Stepwise substitution of a nanobody against HisIE

The target was the histidine biosynthesis bifunctional protein HisIE.

Target sequence: MNERLLPDGRMEAADARRQQPGAGRDGQPDAAELAEKIAWNEAGLVPVIVQDAVSKDVLMMAYMNRESLAKSLETGETWFWSRSRKELWHKGATSGHTQRIRSMHYDCDGDTLLVRVEQRGPACHTGKYSCFFNEVPLSEVGEQAAEADGDRFAALGKLETIIASRYQERPEGAYTTYLFDKGLDKILKKFGEEATEVVIAAKNGDNDELRSEVSDLIFHLMVLLRERGLPLDDVLGELKARYGKPTTNKMNR

Starting nanobody, numbered sequentially along the chain: QVQLQESGGGLVQPGGSLRLSCSASGSIFGIEIMGWYRQALGKQRELVANIYSDGSTDYIDSVKGRFTISRDNAKNMVYLQMNSLKPEDTAVYFCNARKYNRDSFFEFRPYWGQGTQVTVSS

All structures here were predicted, and every verdict on binding was computed from those models rather than measured.

The first step, S53D in the nanobody's CDR2, gave a better predicted binder. Ser53 had made a hydrogen bond to the target's Lys186. Aspartate turned this into a salt bridge and added a hydrogen bond to the target's Tyr178, while the neighbouring binder residue, Asp54, gained a salt bridge with Lys182. A negative charge probably suited this helical, lysine-rich patch better than a neutral hydroxyl did. The variant became the current lead.

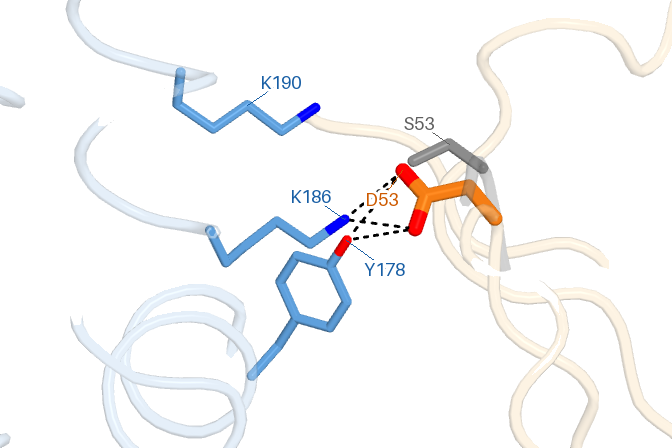
S53D beside target residues Tyr178, Lys186 and Lys190, with the old side chain in gray, the new one in orange and the target's residues in blue. Dashes in these pictures mark polar contacts in a single prediction; only those that persist from model to model count as bonds in the text.

The next substitution, F106E in CDR3, was predicted to impair binding. Phe106 had rested against the target's Leu159, Ile162, Arg166, Thr176 and Phe219, with backbone hydrogen bonds to Arg166 and Tyr175. Glutamate kept the bond to Tyr175 and formed a salt bridge with Arg166, but gave up the nonpolar packing. The binder's Glu107 also lost its own bridge to Arg166, and Phe105 lost contact with Ser215. The new ion pair thus seemed merely to replace an existing one, at the cost of a hydrophobic anchor. Phe106 was retained.

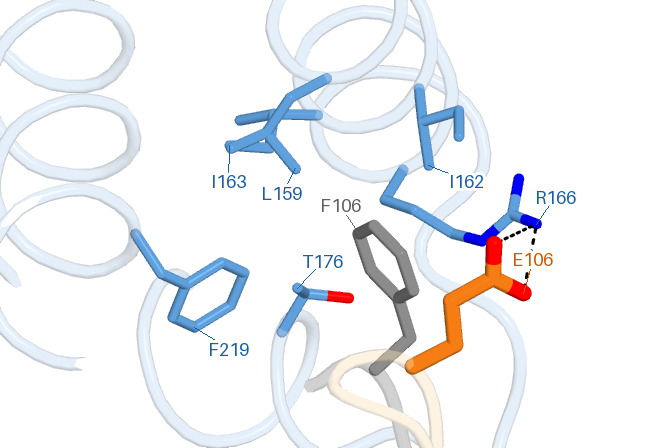
F106E among target residues Leu159, Ile162, Ile163, Arg166, Thr176 and Phe219.

With F108A, also in CDR3, predicted binding was far weaker. The phenylalanine ring had lain against the target's Ala174, Tyr175 and Tyr178, where a loop runs into a helix. The alanine variant could not be placed reliably on the target, so its contacts could not be read. A methyl group presumably covered too little of this largely aromatic surface, and the substitution was discarded.

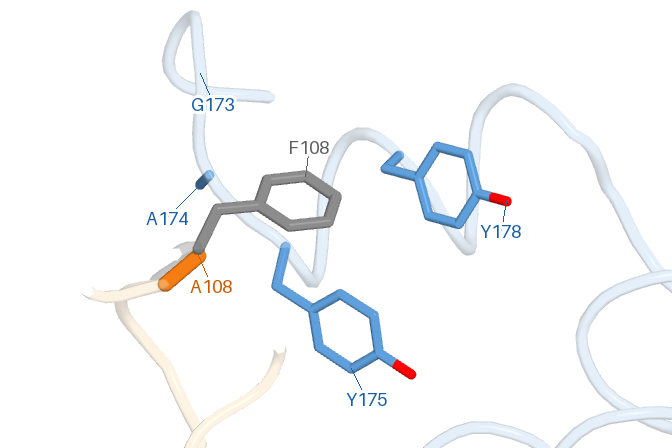
F108A with target residues Gly173, Ala174, Tyr175 and Tyr178.

F105W, in the same loop, left predicted binding about the same. Phe105 had leaned on the target's Ser215 and Phe219. Tryptophan preserved that packing, reached Leu159 and made a hydrogen bond to Asp216, as its ring NH allows. The site evidently had room for a larger ring, but the added contacts brought no clear benefit, and the current lead stood.

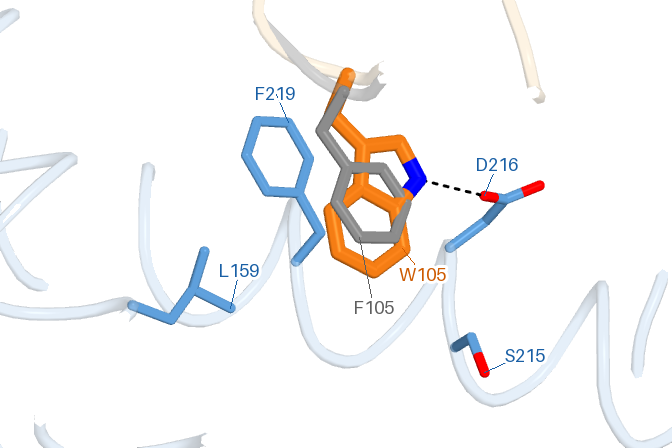
F105W with target residues Leu159, Ser215, Asp216 and Phe219.

F105L likewise made little difference to predicted binding. Leucine no longer reached the target's Ser215 but still lay against Phe219. Since phenylalanine, tryptophan and leucine all shared that contact, some hydrophobic cover for Phe219 may have been enough, whatever its exact shape. The current lead kept Phe105.

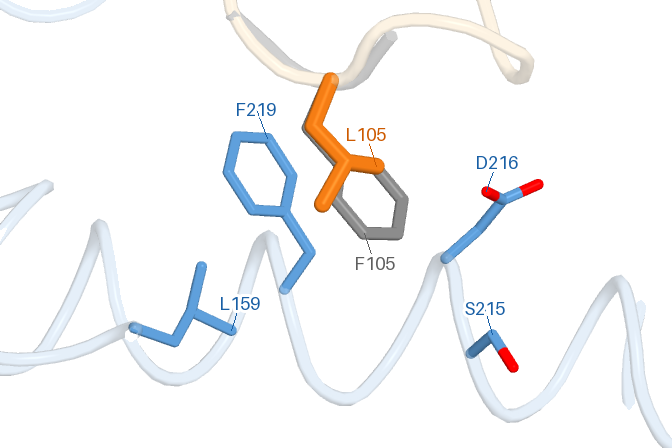
F105L with target residues Leu159, Ser215, Asp216 and Phe219.

The CDR3 substitution E107G was predicted to diminish binding. Glu107 had formed a salt bridge with the target's Arg166, whereas glycine, lacking a side chain, only grazed Tyr175. The lost charge pair was the likeliest cause, although glycine may also have loosened the loop between Phe106 and Phe108. Glutamate stayed in place.

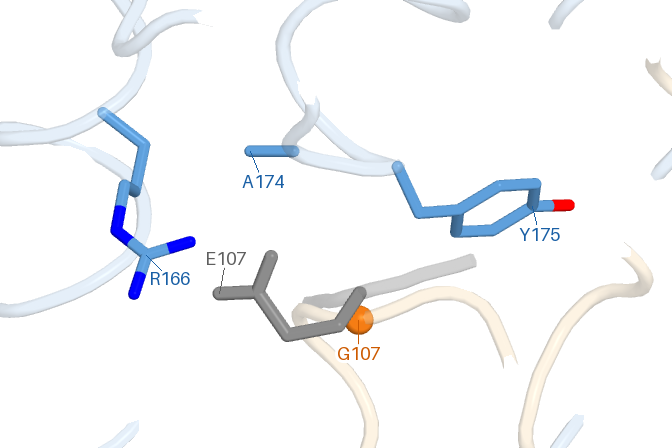
E107G near target residues Arg166, Ala174 and Tyr175.

F108Y produced a much poorer predicted binder. Tyrosine differs from phenylalanine only by a hydroxyl group, yet the ring's fit against the target's Ala174, Tyr175 and Tyr178 gave way to a model with no trustworthy binding position. The hydroxyl may have lacked space or a hydrogen-bonding partner. Taken with the alanine result, this suggested a site sensitive to both size and polarity, and Phe108 was kept.

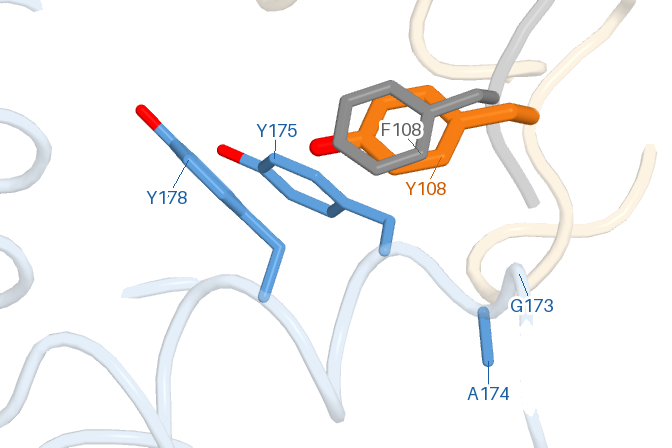
F108Y with target residues Gly173, Ala174, Tyr175 and Tyr178.

In CDR1, E32F was predicted to impair binding severely. Glu32 had touched the target's Tyr178 and Lys190 and formed a salt bridge with the lysine. After the substitution, the nanobody's position on the target was too uncertain to interpret. Phenylalanine could not pair with the positive charge in the same way, and its rigid ring may have crowded the site. The current lead was unchanged.

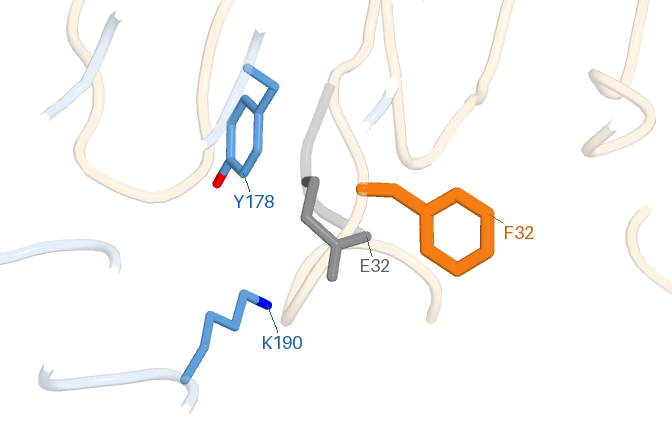
E32F with target residues Tyr178 and Lys190, the variant superimposed on the earlier design's pose.

Predicted binding held roughly steady with F106M. Methionine lost phenylalanine's contact with the target's Leu159, but still nestled against Ile162, Arg166, Thr176 and Phe219 and kept the backbone hydrogen bonds to Arg166 and Tyr175. Set beside the glutamate variant, this implied that the pocket favored nonpolar bulk without strictly needing an aromatic ring. With no gain, methionine was not adopted.

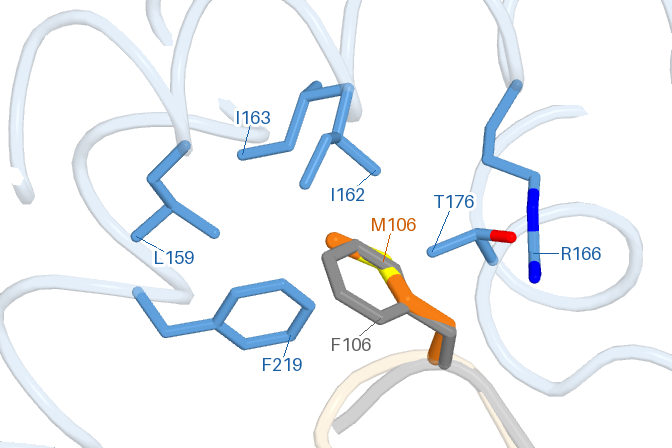
F106M among target residues Leu159, Ile162, Ile163, Arg166, Thr176 and Phe219.

The CDR2 substitution Y52R made a poorer predicted binder. Tyr52 had lain against the target's Tyr178 and Lys182. Arginine maintained the contact with Tyr178, but in place of the packing on Lys182 it brought a positive charge close to that lysine. Repulsion was a plausible explanation, consistent with the earlier gain from an acidic residue next door. Tyr52 remained.

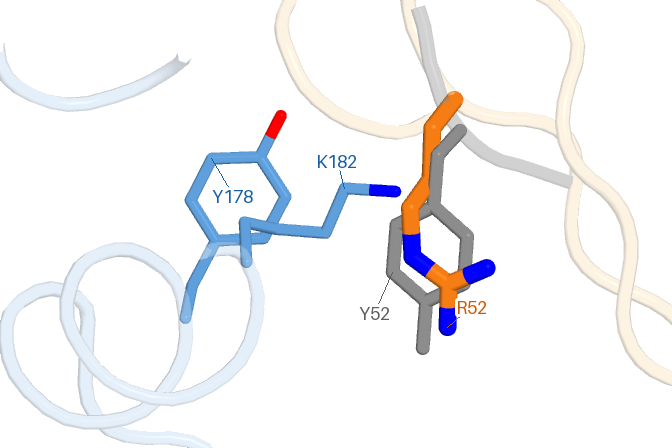
Y52R with target residues Tyr178 and Lys182.

F106R was predicted to diminish binding sharply. No dependable model of the complex emerged, so the new contacts were unknown. In phenylalanine's place, arginine would have put a charge among the target's Leu159, Ile162 and Phe219, and a like charge beside Arg166. That double mismatch could explain why it fared worse than glutamate, which could at least pair with Arg166. It was not carried forward.

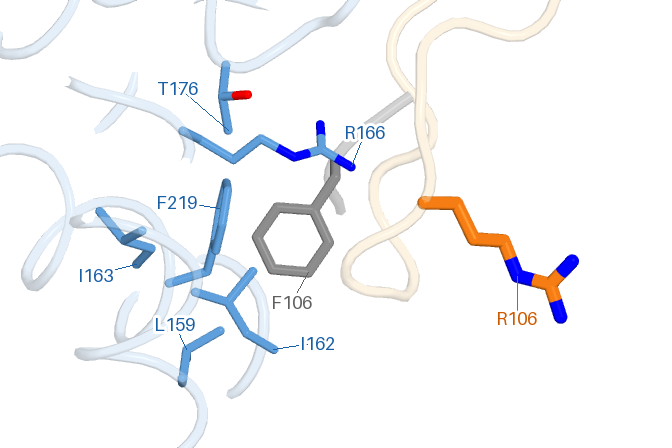
F106R with target residues Leu159, Ile162, Ile163, Arg166, Thr176 and Phe219, the variant overlaid on the earlier design's pose.

Y100P, in CDR3, was predicted to boost binding. Tyr100 had contacted the target's Tyr175, Asp216 and His220, with a hydrogen bond to Asp216, and proline kept only the contact with Tyr175. Elsewhere, the binder's Glu32 gained a hydrogen bond to Tyr178 and a salt bridge with Lys186, though it also came near the like-charged Glu193. Asp53 lost its hydrogen bond to Tyr178, and Arg102 its packing against Ser212. The contacts at position 100 alone did not account for the gain. Proline may have stiffened the loop, or its smaller size may have let the nanobody settle differently. This variant, carrying S53D and Y100P, became the current lead.

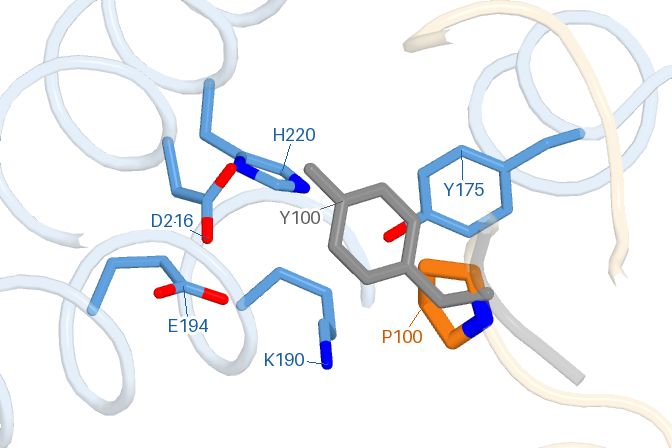
Y100P with target residues Tyr175, Lys190, Glu194, Asp216 and His220.

Predicted binding was stronger with P110H, further along CDR3. Neither proline nor histidine made a consistent contact with the target, and the only change noted at the interface was the loss of the salt bridge between the binder's Asp54 and the target's Lys182. The contacts therefore offered no explanation, although an indirect effect on loop shape was possible. His110 joined the current lead.

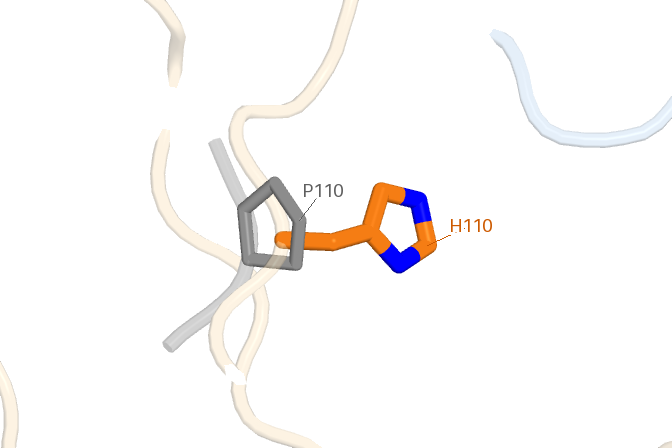
P110H, with no target residue near enough to be drawn.

S104N, another CDR3 substitution, was predicted to improve binding. Like the serine before it, asparagine had no lasting contact with the target, so the cause was again unclear. Asparagine readily adopts turn conformations and might have helped to present the adjacent Phe105 and Phe106. It was added to the current lead.

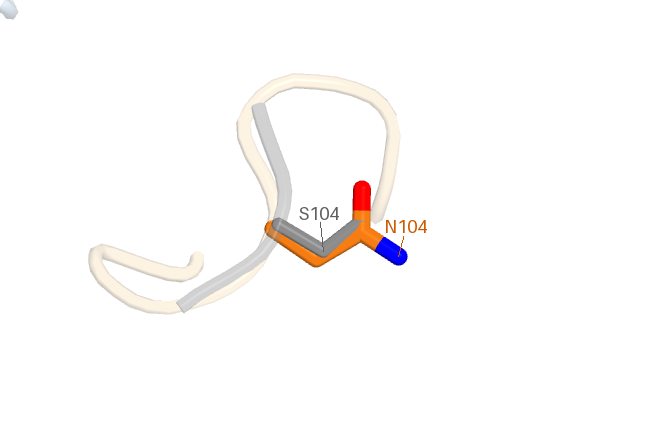
S104N, with no target residue lying close enough to appear.

F108K yielded a far poorer predicted binder. Phe108 had still been seated against the target's Ala174, Tyr175 and Tyr178, and with lysine there the complex could not be modelled with any certainty. A flexible, charged chain was probably a poor stand-in for a flat, nonpolar ring. Smaller, hydroxylated and charged replacements had now all been costly, and phenylalanine stayed.

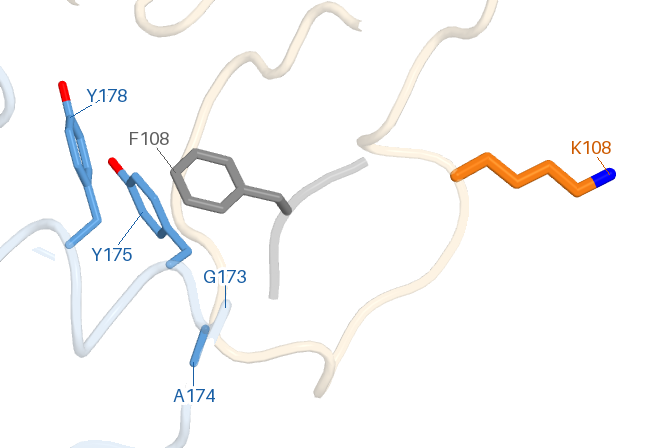
F108K with target residues Gly173, Ala174, Tyr175 and Tyr178.

With F106D, predicted binding was weaker. Aspartate formed a salt bridge with the target's Arg166, touched Ala174 and Thr176, and made hydrogen bonds to Thr176 and the backbone of Tyr175 and Thr176. However, it lost phenylalanine's contacts with Leu159, Ile162 and Phe219. The binder's Phe105 traded Ser215 for Leu159 and Ile162, Arg102 regained contact with Ser212, and Phe108 lost Ala174. As in the glutamate variant, Glu107 lost its bridge to Arg166. The new polar bonds apparently could not repay the loss of hydrophobic packing, and the current lead kept Phe106.

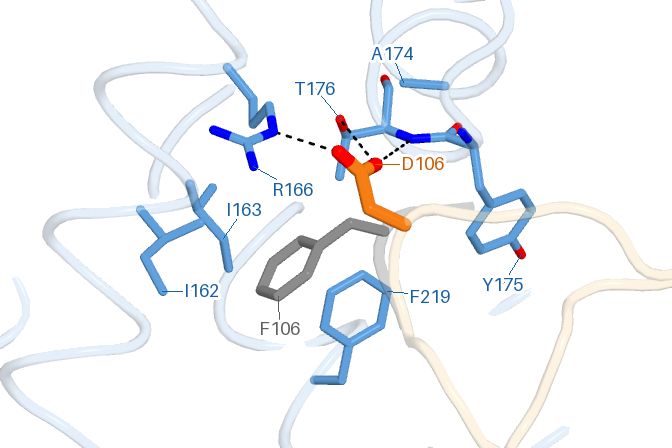
F106D among target residues Ile162, Ile163, Arg166, Ala174, Tyr175, Thr176 and Phe219.

F105L, repeated on the updated lead, again left predicted binding essentially unchanged. Leucine exchanged the contact with the target's Ser215 for one with Asp216 and stayed against Phe219. The binder's Phe106 gained contact with Ile163 and a backbone hydrogen bond with Thr176. These adjustments brought no net advantage, which supported the view that position 105 tolerated varied hydrophobic side chains. The substitution was not kept.

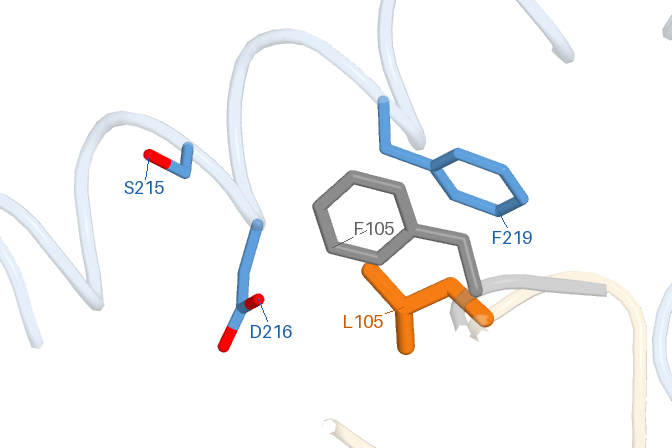
F105L with target residues Ser215, Asp216 and Phe219.

The best design overall combined S53D, Y100P, S104N and P110H. It was a far better predicted binder than the starting nanobody, and its interface was modelled with confidence. In that model Asp53 paired with the target's Lys186 and Lys189, and the bridge from Asp54 to Lys182 was present again.

Final sequence: QVQLQESGGGLVQPGGSLRLSCSASGSIFGIEIMGWYRQALGKQRELVANIYDDGSTDYIDSVKGRFTISRDNAKNMVYLQMNSLKPEDTAVYFCNARKPNRDNFFEFRHYWGQGTQVTVSS

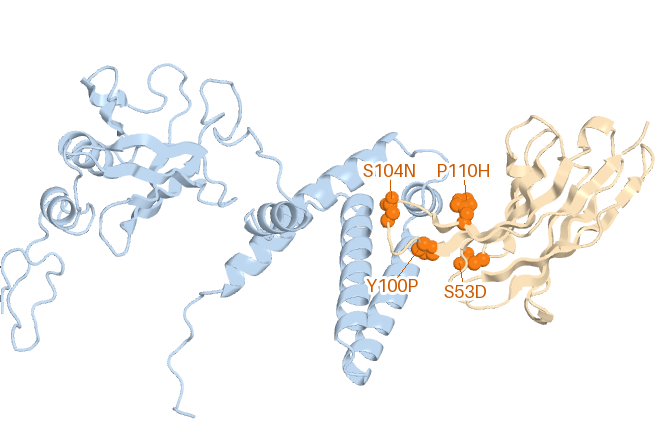
The whole final complex, with the target in pale blue, the binder in pale orange and the side chains that differ from the start as orange spheres.

For this target, the predictions favored a hydrophobic CDR3 core supported by complementary charges. Binder position 108 called for phenylalanine against the target's Ala174, Tyr175 and Tyr178, where even tyrosine was strongly disfavored. Position 106 needed a large nonpolar side chain, phenylalanine or methionine, against Ile162, Thr176 and Phe219, while position 105 accepted phenylalanine, tryptophan or leucine beside Phe219. Acidic residues were preferred at binder positions 32 and 53, facing the target's Lys186, Lys189 and Lys190, and at 107, facing Arg166. Tyrosine suited position 52, against Tyr178 and Lys182. Arg102 paired with the target's Glu213 and Asp216, though its importance went untested. Pro100, Asn104 and His110 were also favored, probably for indirect reasons. The models argued against any charge at 106, a positive charge near Lys182, removing the acids at 32 or 107, and replacing Phe108.